# Antibody substitutions against a GemA/Gp16 family phage protein

The target was a GemA/Gp16 family phage protein from Edwardsiella tarda.

Target sequence: MRSNAIKLIHVARRTLGLDDETYRAMLATVIPGKSSCRDMSLQELKKVINALEDKGFIVKAAKRPRRMTS

Starting Fv, numbered sequentially along each chain: VH: QVQLKQSGPGLVQPSQSLSITCTVSGFSLTSYEVHWVRQSPGKGLEWLGVIAIGGTTEYNTPFTSRLSINKDNSKSQVFFKMNSLQSNDTAIYYCARRSGEDDGGLDYWGQGTLVTVSA VL: DILLTQSPVILSVSPGERVSFSCRASQSVLDILHWYQQRTNGSPRLLIKYATQSVSGIPSRFSGSGSGTDFTLSINSVESEDIADYYCQQTLDYPYTFGAGTKLELK

Here is the predicted structure of the unmutated complex.
């Protein structure tokens, strides 16, 4: 669900310690023209999650493979 | 300095519409989203919805059929419209800026608009 | 909806005392919980963000602790200007929700 993706991105941002400017710039780099998760589709949000994982964010959910569907 | 100033007289007849304009200064609506919250004796503080930087809106479920939030970035204005008001909609209505994070707190609030729905 | 339960409803204290406000969430909100102060006739004012983080312009006597479901706001030495209502808010999941508040008053 889209809301779960947004929650995960917010957790990742805080875990990685990204300040507001760095976070917004990362979003706009990953999804050109958008700097807010609320304006993104589910597919766009998945790209942002992948980018956050590339920066070292590790999803702590119980039993799901990372990037298995991408 | 960051400010959110709200317009609108607060007396509304039953079944009529409420319109509030939130005029912001000290920040850009292209960089910050604006939330709407109301406060009533019966339900306390109640989140109503948000308009995101790019214009996407999210509304609290009970209000989806009668709430509309729009904005004009060039005028620094956010427009709140709620239809079909009844007496239990009597409340103080606030616009508020969320801090830069998408899940952040509301760091600046408007002065509030007292809305009384007459019986 | 995530329910936030604040207790007690009213805290009565003398100036200089330490006071703590409780907020309990019906499910984990991680650290995505914020605290607000509202003085009579005023708008809410953000005091603490993300459960524990300071906010610029807020006196250092305010602090927050907790994560998951159990959160505390503390004032280490109450001043008369702290007389207000205090609210917690979660922004983890829609709809964003607030607690019903705790009133701080002087004895």
């Amino acid at each position: 669900m889209r809301s779960n993706a947004i929650k995960l991105i917010h957790v990742a941002r805080r875990t990685l310690g990204l300040d507001d400017e760095t976070y917004r710039a990362m979003l706009a780099t990953v999804i050109p023209g958008k700097s807010s998760c609320r304006d993104m589709s589910l597919q766009e949000l998945k790209k942002v999650i992948n980018a956050l994982e590339d920066k070292g964010f590790i999803v702590k959910a119980a039993k799901r493979p990372r990037r298995m569907t991408s | 300095q960051v400010q959110l100033k709200q317009s609108g007289p607060g007396l509304v007849q039953p079944s009529q519409s409420l319109s509030i304009t939130c005029t912001v200064s000290g920040f850009s609506l292209t960089s910050y989203e604006v939330h709407w919250v109301r406060q009533s004796p019966g339900k306390g503080l109640e989140w109503l919805g948000v308009i995101a930087i790019g214009g996407t809106t999210e509304y609290n479920t009970p209000f989806t059929s009668r709430l509309s939030i729009n904005k004009d970035n060039s005028k620094s204005q956010v427009f709140f419209k709620m239809n079909s008001l009844q007496s239990n909609d009597t409340a103080i209505y606030y616009c508020a800026r969320r801090s830069g994070e998408d899940d952040g707190g509301l760091d600046y609030w408007g002065q509030g608009t007292l809305v009384t729905v007459s019986a | 909806d995530i329910l936030l339960t604040q207790s007690p409803v009213i805290l009565s204290v003398s100036p200089g005392e330490r006071v703590s406000f409780s907020c309990r969430a019906s499910q984990s909100v991680l650290d995505i919980l914020h605290w607000y102060q509202q003085r009579t006739n005023g708008s809410p004012r953000l005091l603490i963000k993300y459960a524990t983080q300071s906010v610029s312009g807020i006196p250092s006597r305010f602090s927050g602790s907790g994560s998951g479901t159990d959160f505390t706001l503390s004032i280490n030495s109450v001043e008369s200007e702290d007389i207000a209502d205090y609210y917690c808010q979660q922004t983890l999941d829609y709809p964003y929700t607030f607690g019903a508040g705790t009133k701080l008053e002087l004895k």

All structures and binding outcomes here were predicted by computation, and none was measured.

## CDR-H3 and the light-chain loops

The first mutant combined H:Asp103Gly in CDR-H3 with L:Ile32Phe in CDR-L1 (H: marks the heavy chain, L: the light, and unprefixed residues are the target's). The starting design had no reliable pose from which to read contacts. The mutant was predicted to bind better and became the template for further substitutions. L:Phe32 packed against His10 and Arg14, while H:Gly103 only grazed His10 and Arg13. The aromatic ring may have given the target helix a surface to rest on, though neither change was tested alone.

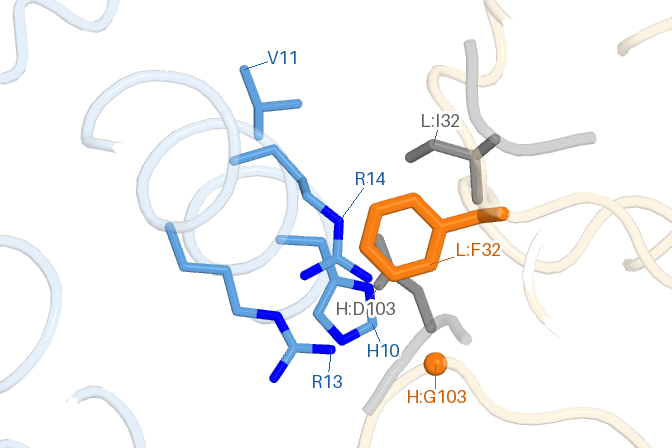
L:Ile32Phe and H:Asp103Gly near His10, Arg13 and Arg14, with old side chains gray, new ones orange and target residues blue. Each close-up shows one of several predicted models, with close polar atoms joined by dashes; the text follows the consensus of the predictions, so the two can differ.

H:Thr56Arg altered a CDR-H2 residue that brushed Arg2, and L:Leu92Gly a CDR-L3 residue packed against Lys7. The pair was expected to hurt badly, and no dependable pose remained. Adding positive charge near an arginine and removing a packing side chain were both plausible causes.

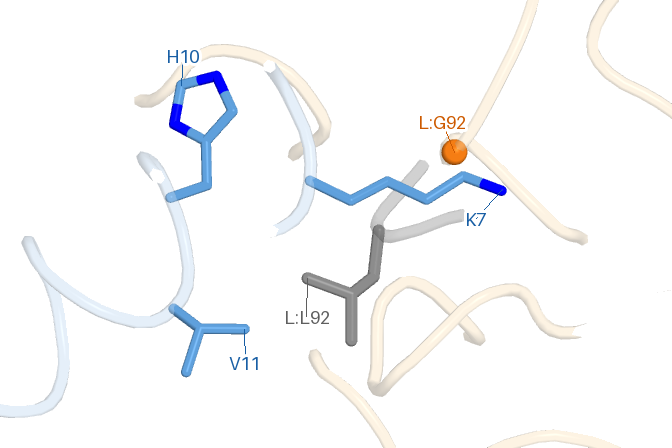
L:Leu92Gly near Lys7, His10 and Val11.

Next came H:Gly100Leu, L:Tyr50Trp and L:Leu92Ile. The glycine's backbone hydrogen-bonded to Arg24 and Arg38, the CDR-L2 tyrosine grazed Arg14, and the leucine lay against Lys7. Predicted binding was far worse, with no settled placement. A bulky side chain at H:100 may have crowded those backbone bonds.

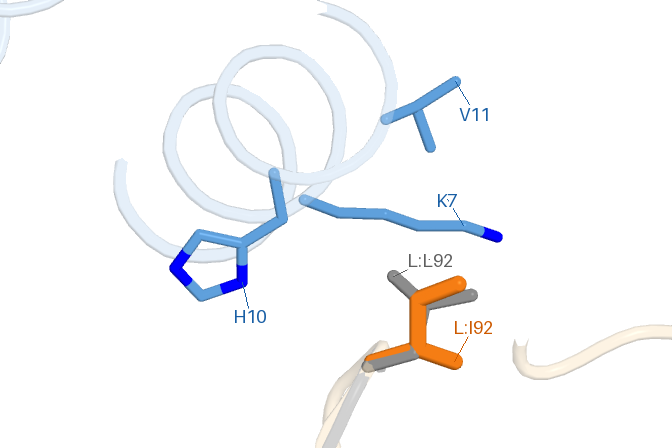
L:Leu92Ile overlaid on the template's pose, near Lys7, His10 and Val11.

H:Asp102Leu, L:Phe32Tyr and L:Asp93Ile followed. H:Asp102 hydrogen-bonded to Tyr23, Ser36 and the Cys37 backbone, and through its own backbone to Arg13. L:Phe32 rested on His10 and Arg14, and L:Asp93 formed a salt bridge with Lys7. This mutant was expected to be a much weaker binder and could not be placed reliably. Hydrocarbon side chains could not have reproduced either carboxylate's polar bonds.

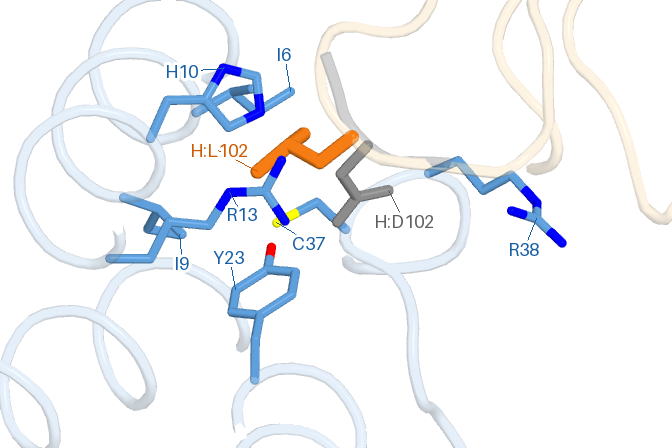
H:Asp102Leu overlaid on the template's pose, near His10, Arg13, Tyr23 and Cys37.

H:Asp102Ser tried a small polar residue in the same hydrogen-bond network, alongside L:Tyr94Gln, where the tyrosine packed against Ser3. The combination was predicted to bind far worse, and its pose was uncertain. Serine was perhaps too short to bridge the aspartate's partners.

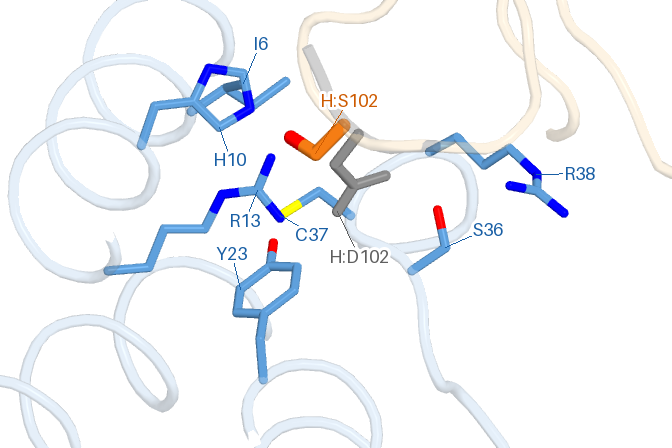
H:Asp102Ser overlaid on the template's pose, near Tyr23, Ser36 and Cys37.

H:Gly100Ile revisited the glycine bonded to Arg24 and Arg38, while L:Phe32Tyr added a hydroxyl to the ring on His10 and Arg14. Together they were expected to hurt greatly, leaving no trustworthy pose. Crowding at H:100 was again possible, but that position was never changed alone.

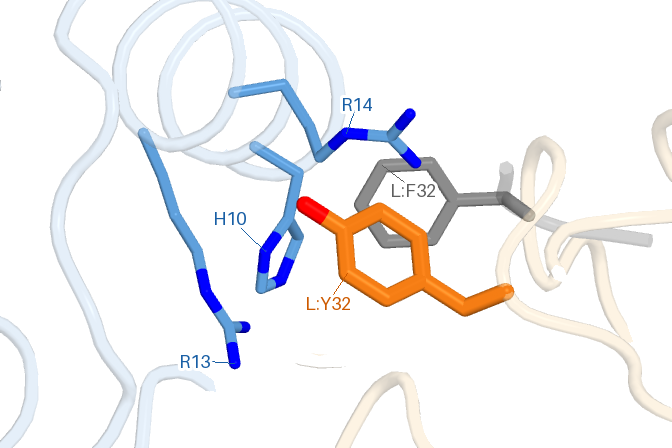
L:Phe32Tyr near His10, Arg13 and Arg14.

## CDR-H2, CDR-H3 and CDR-L3

Another mutant carried H:Ala52Leu, H:Ile53Ala and L:Asp93Gly. The alanine lightly touched Arg2 and Arg38, the isoleucine packed against Arg38, and the aspartate paired with Lys7. A much weaker binder was predicted, with no clear placement. Reshaping CDR-H2 or losing the salt bridge could each have contributed.

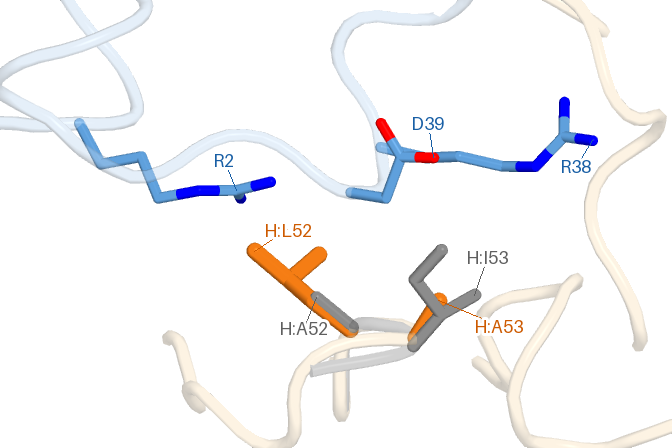
H:Ala52Leu and H:Ile53Ala overlaid on the template's pose, near Arg2, Arg38 and Asp39.

H:Asp102Lys, on its own, reversed the charge of the side chain bonded to Tyr23, Ser36 and Cys37. It was expected to hurt severely, and the pose became unreliable. The site apparently needed a compact hydrogen-bond acceptor, whereas lysine is a long, positive donor.

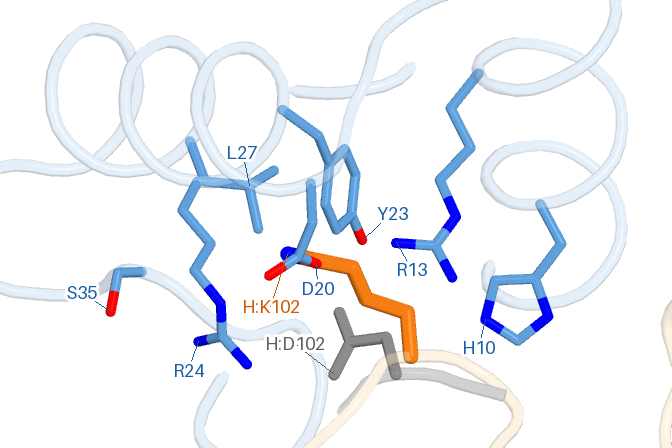
H:Asp102Lys overlaid on the template's pose, near His10, Arg13 and Tyr23.

L:Thr91Asn changed a CDR-L3 residue that only skimmed His10. The mutant was predicted to bind far worse and had no convincing pose. So slight a contact did not explain the result.

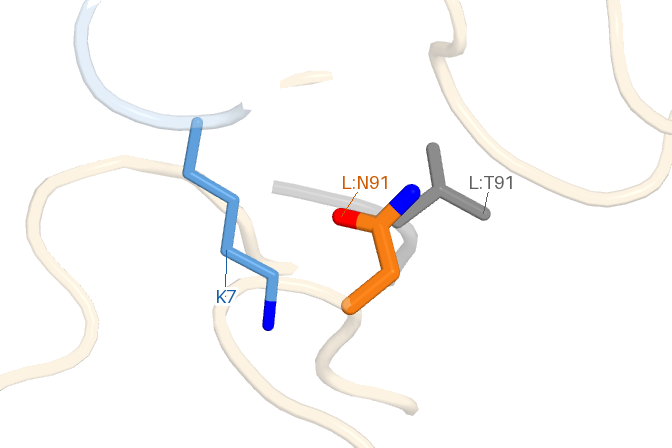
L:Thr91Asn shown with Lys7.

H:Glu101Ser, H:Gly103Asp and L:Tyr50Ser were tried together. The glutamate sat near the like-charged Asp20, the glycine grazed His10 and Arg13, and the tyrosine brushed Arg14. This mutant was expected to be a stronger binder and became the template. H:Ser101 made backbone hydrogen bonds to Arg13 and Asp20, bonded to the Ser35 backbone, and packed against Tyr23 and Arg24. The restored H:Asp103 formed salt bridges with Arg13 and Arg14, and L:Ser50 hydrogen-bonded to Arg14, although H:Asp102 lost its backbone bond to Arg13. Negative charge had probably moved to a better spot, away from Asp20 and toward the arginines. The return of H:Asp103 also suggested that the earlier glycine was not essential.

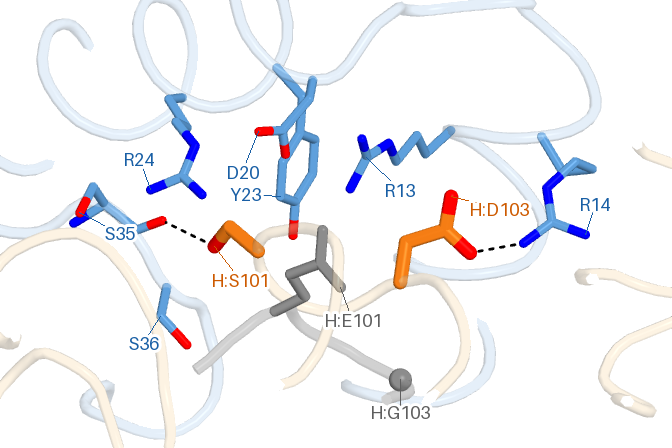
H:Glu101Ser and H:Gly103Asp near Arg13, Arg14, Asp20 and Tyr23.

## The target's Lys34–Asp39 loop and the helices beside it

H:Gly54Ser changed a CDR-H2 glycine whose backbone bonded to Asp39, and L:Phe32Tyr a ring now packed on His10, Val11 and Arg14. The pair was predicted to bind worse. The serine barely reached Asp39, and the tyrosine gained a bond to the His10 backbone but left Val11. Heavy-chain contacts with Arg24, Ser36 and Arg38 also disappeared, so the losses seemingly outweighed the new bond.

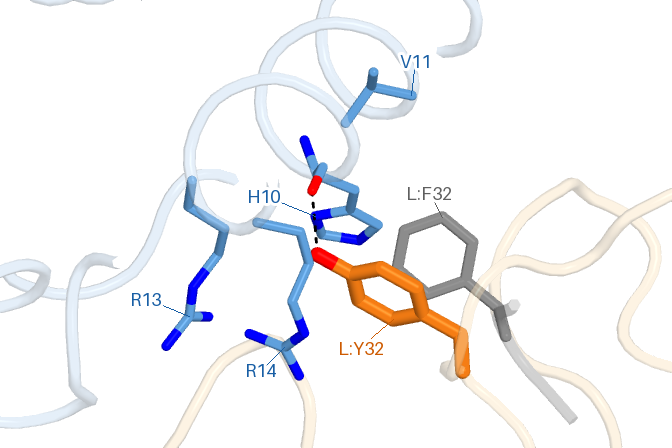
L:Phe32Tyr near His10, Val11, Arg13 and Arg14.

H:Ile53Ala, alone this time, shortened a side chain that had come to pack against Ser36. It was expected to hurt. The alanine merely brushed Asp39, and L:Phe32 lost contact with Val11. The isoleucine's shape probably helped seat CDR-H2 on the target loop.

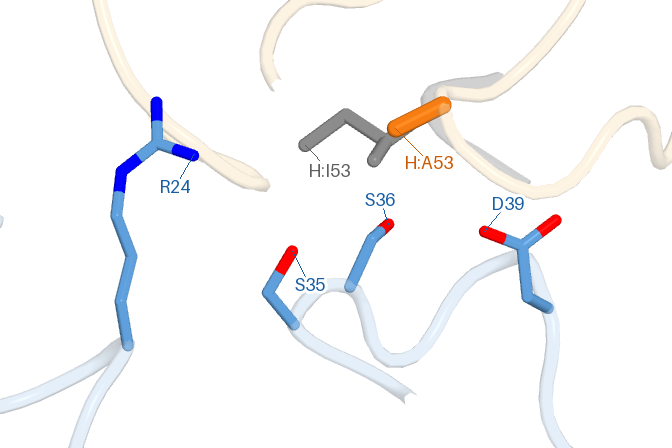
H:Ile53Ala near Ser35, Ser36 and Asp39.

H:Asp102Pro replaced the residue bonded to Tyr23, Ser36 and Cys37, whose backbone now also bonded to His10. A far weaker binder was expected, and no reliable pose emerged. Like every other replacement here, proline lacked the carboxylate that seemed to anchor the loop, and it also removed the backbone NH.

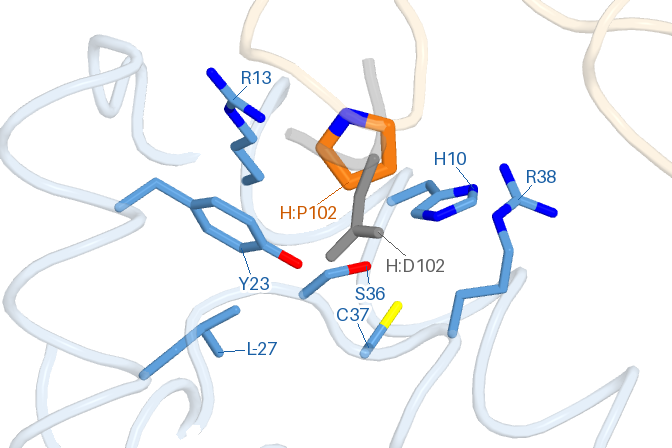
H:Asp102Pro overlaid on the template's pose, near His10, Tyr23, Ser36 and Cys37.

H:Val50Leu, H:Gly54Leu and L:Tyr94Asp came next. The valine packed against Arg38, the glycine's backbone bonded to Asp39, and the tyrosine now hydrogen-bonded to Arg38. These substitutions were expected to help, and all were carried forward. H:Leu50 still packed against Arg38, while H:Leu54 kept the backbone bond and added packing on Lys34 and Asp39. L:Asp94 formed a salt bridge with Arg38, as did H:Glu58 in place of H:Glu33. The gain may have come from charge pairing, from nonpolar coverage that serine at H:54 could not offer, or from both.

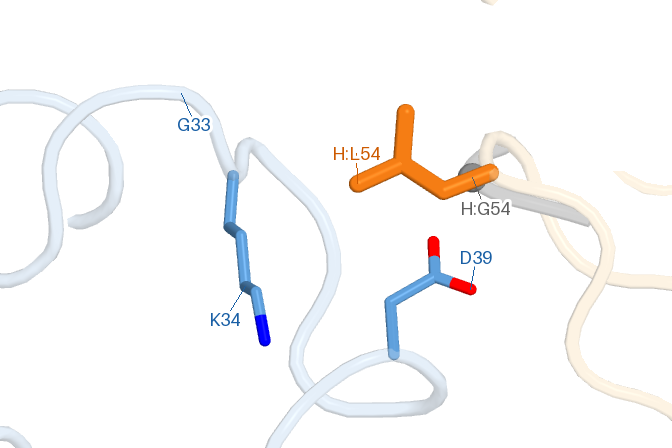
H:Gly54Leu near Gly33, Lys34 and Asp39.

## CDR-H1 and the loops facing Arg14 and Arg38

H:Tyr32Leu, L:Asp31Asn and L:Ser50Lys were then combined. The CDR-H1 tyrosine grazed Arg24, the aspartate formed a salt bridge with Arg14, and the serine by now only brushed Arg14. Predicted binding was about the same, so the template stayed. H:Leu32 still grazed Arg24, L:Asn31 hydrogen-bonded to and packed on Arg14, and L:Lys50 made no lasting contact. New packing on Arg14, including from L:Leu30, may have offset the lost salt bridges to Arg14 and Lys7.

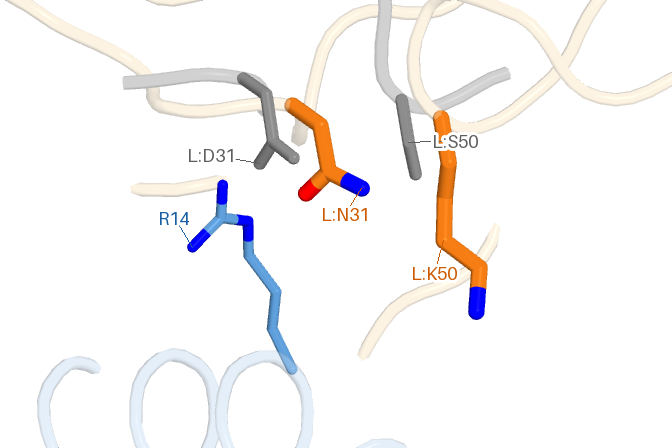
L:Asp31Asn and L:Ser50Lys beside Arg14.

The next mutant held H:Ile53Leu, H:Ser101Arg and H:Asp103Pro. The isoleucine touched Ser36 and Asp39, the serine nestled against Tyr23 and Arg24, and the aspartate paired with Arg13 and Arg14. It was predicted to bind much worse, with no credible pose. Arginine may have been too large for the serine's niche, and proline gave up the salt bridges while constraining the loop.

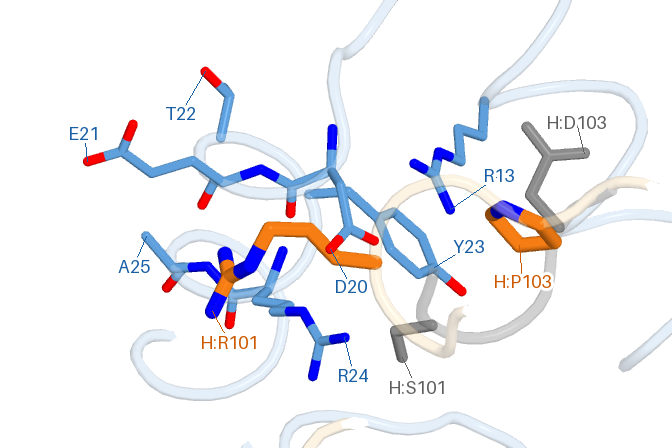
H:Ser101Arg and H:Asp103Pro overlaid on the template's pose, near Arg13, Asp20, Tyr23 and Arg24.

L:Tyr96Leu replaced a CDR-L3 tyrosine that hydrogen-bonded to Arg38. The mutant was expected to be a stronger binder and became the template. Yet the leucine made no persistent target contact, and L:Phe32 lost its packing on Val11. The contacts did not account for the improvement.

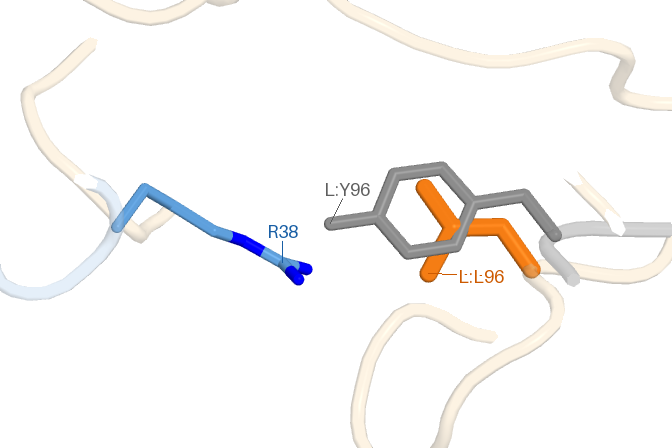
L:Tyr96Leu shown with Arg38.

H:Tyr32Ser and H:Glu33Ser shrank two CDR-H1 residues, the first lightly touching Arg24 and the second Ser36 and Arg38. They were expected to hurt greatly, and the pose was no longer dependable. Such faint contacts explained little, though the side chains may have supported neighboring loops.

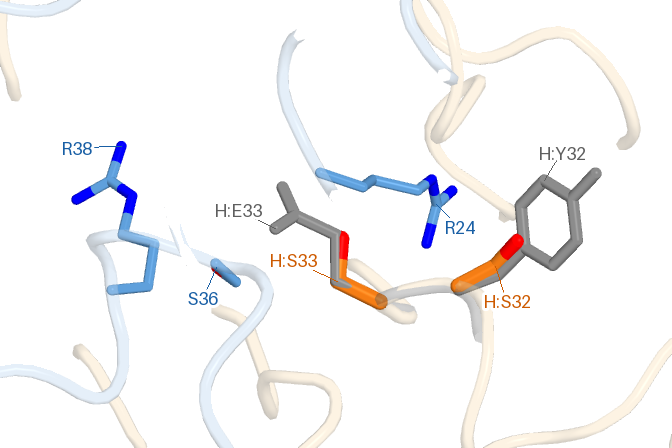
H:Tyr32Ser and H:Glu33Ser overlaid on the template's pose, near Arg24, Ser36 and Arg38.

## The interface as a whole

The best design was the L:Tyr96Leu mutant, which also retained H:Val50Leu, H:Gly54Leu, H:Glu101Ser, L:Ile32Phe, L:Tyr50Ser and L:Tyr94Asp. It was predicted to bind far better than the start, with a confidently modelled interface.

Final Fv: VH: QVQLKQSGPGLVQPSQSLSITCTVSGFSLTSYEVHWVRQSPGKGLEWLGLIAILGTTEYNTPFTSRLSINKDNSKSQVFFKMNSLQSNDTAIYYCARRSGSDDGGLDYWGQGTLVTVSA VL: DILLTQSPVILSVSPGERVSFSCRASQSVLDFLHWYQQRTNGSPRLLIKSATQSVSGIPSRFSGSGSGTDFTLSINSVESEDIADYYCQQTLDDPLTFGAGTKLELK

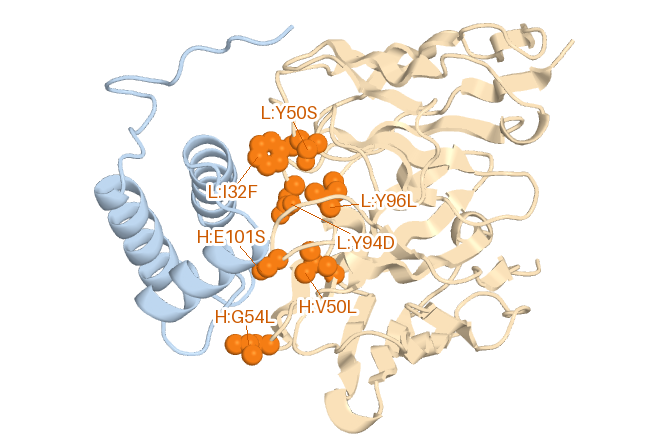
The final complex, with the target pale blue, the binder pale orange and side chains that differ from the start as orange spheres.

The predictions favored a CDR-H3 fitted between the target's helices and loop. That meant a small polar residue at H:101, aspartate at H:102 to bond with Tyr23, Ser36 and Cys37, and aspartate at H:103 facing Arg13 and Arg14. In the light chain, they favored phenylalanine at L:32 against His10 and Arg14, leucine at L:92 against Lys7, and aspartate at L:94 opposite Arg38. Along the target loop, they favored the nonpolar H:Leu50, H:Ile53 and H:Leu54, with the latter two and H:Thr56 hydrogen-bonding to Asp39.

The clearest changes to avoid were replacing H:Asp102, trimming H:Ile53 to alanine and putting asparagine at L:91. Evidence from combined substitutions also argued against bulk at H:100, long charged side chains at H:101, tyrosine at L:32, losing L:Asp93 and shrinking H:Tyr32 and H:Glu33 together.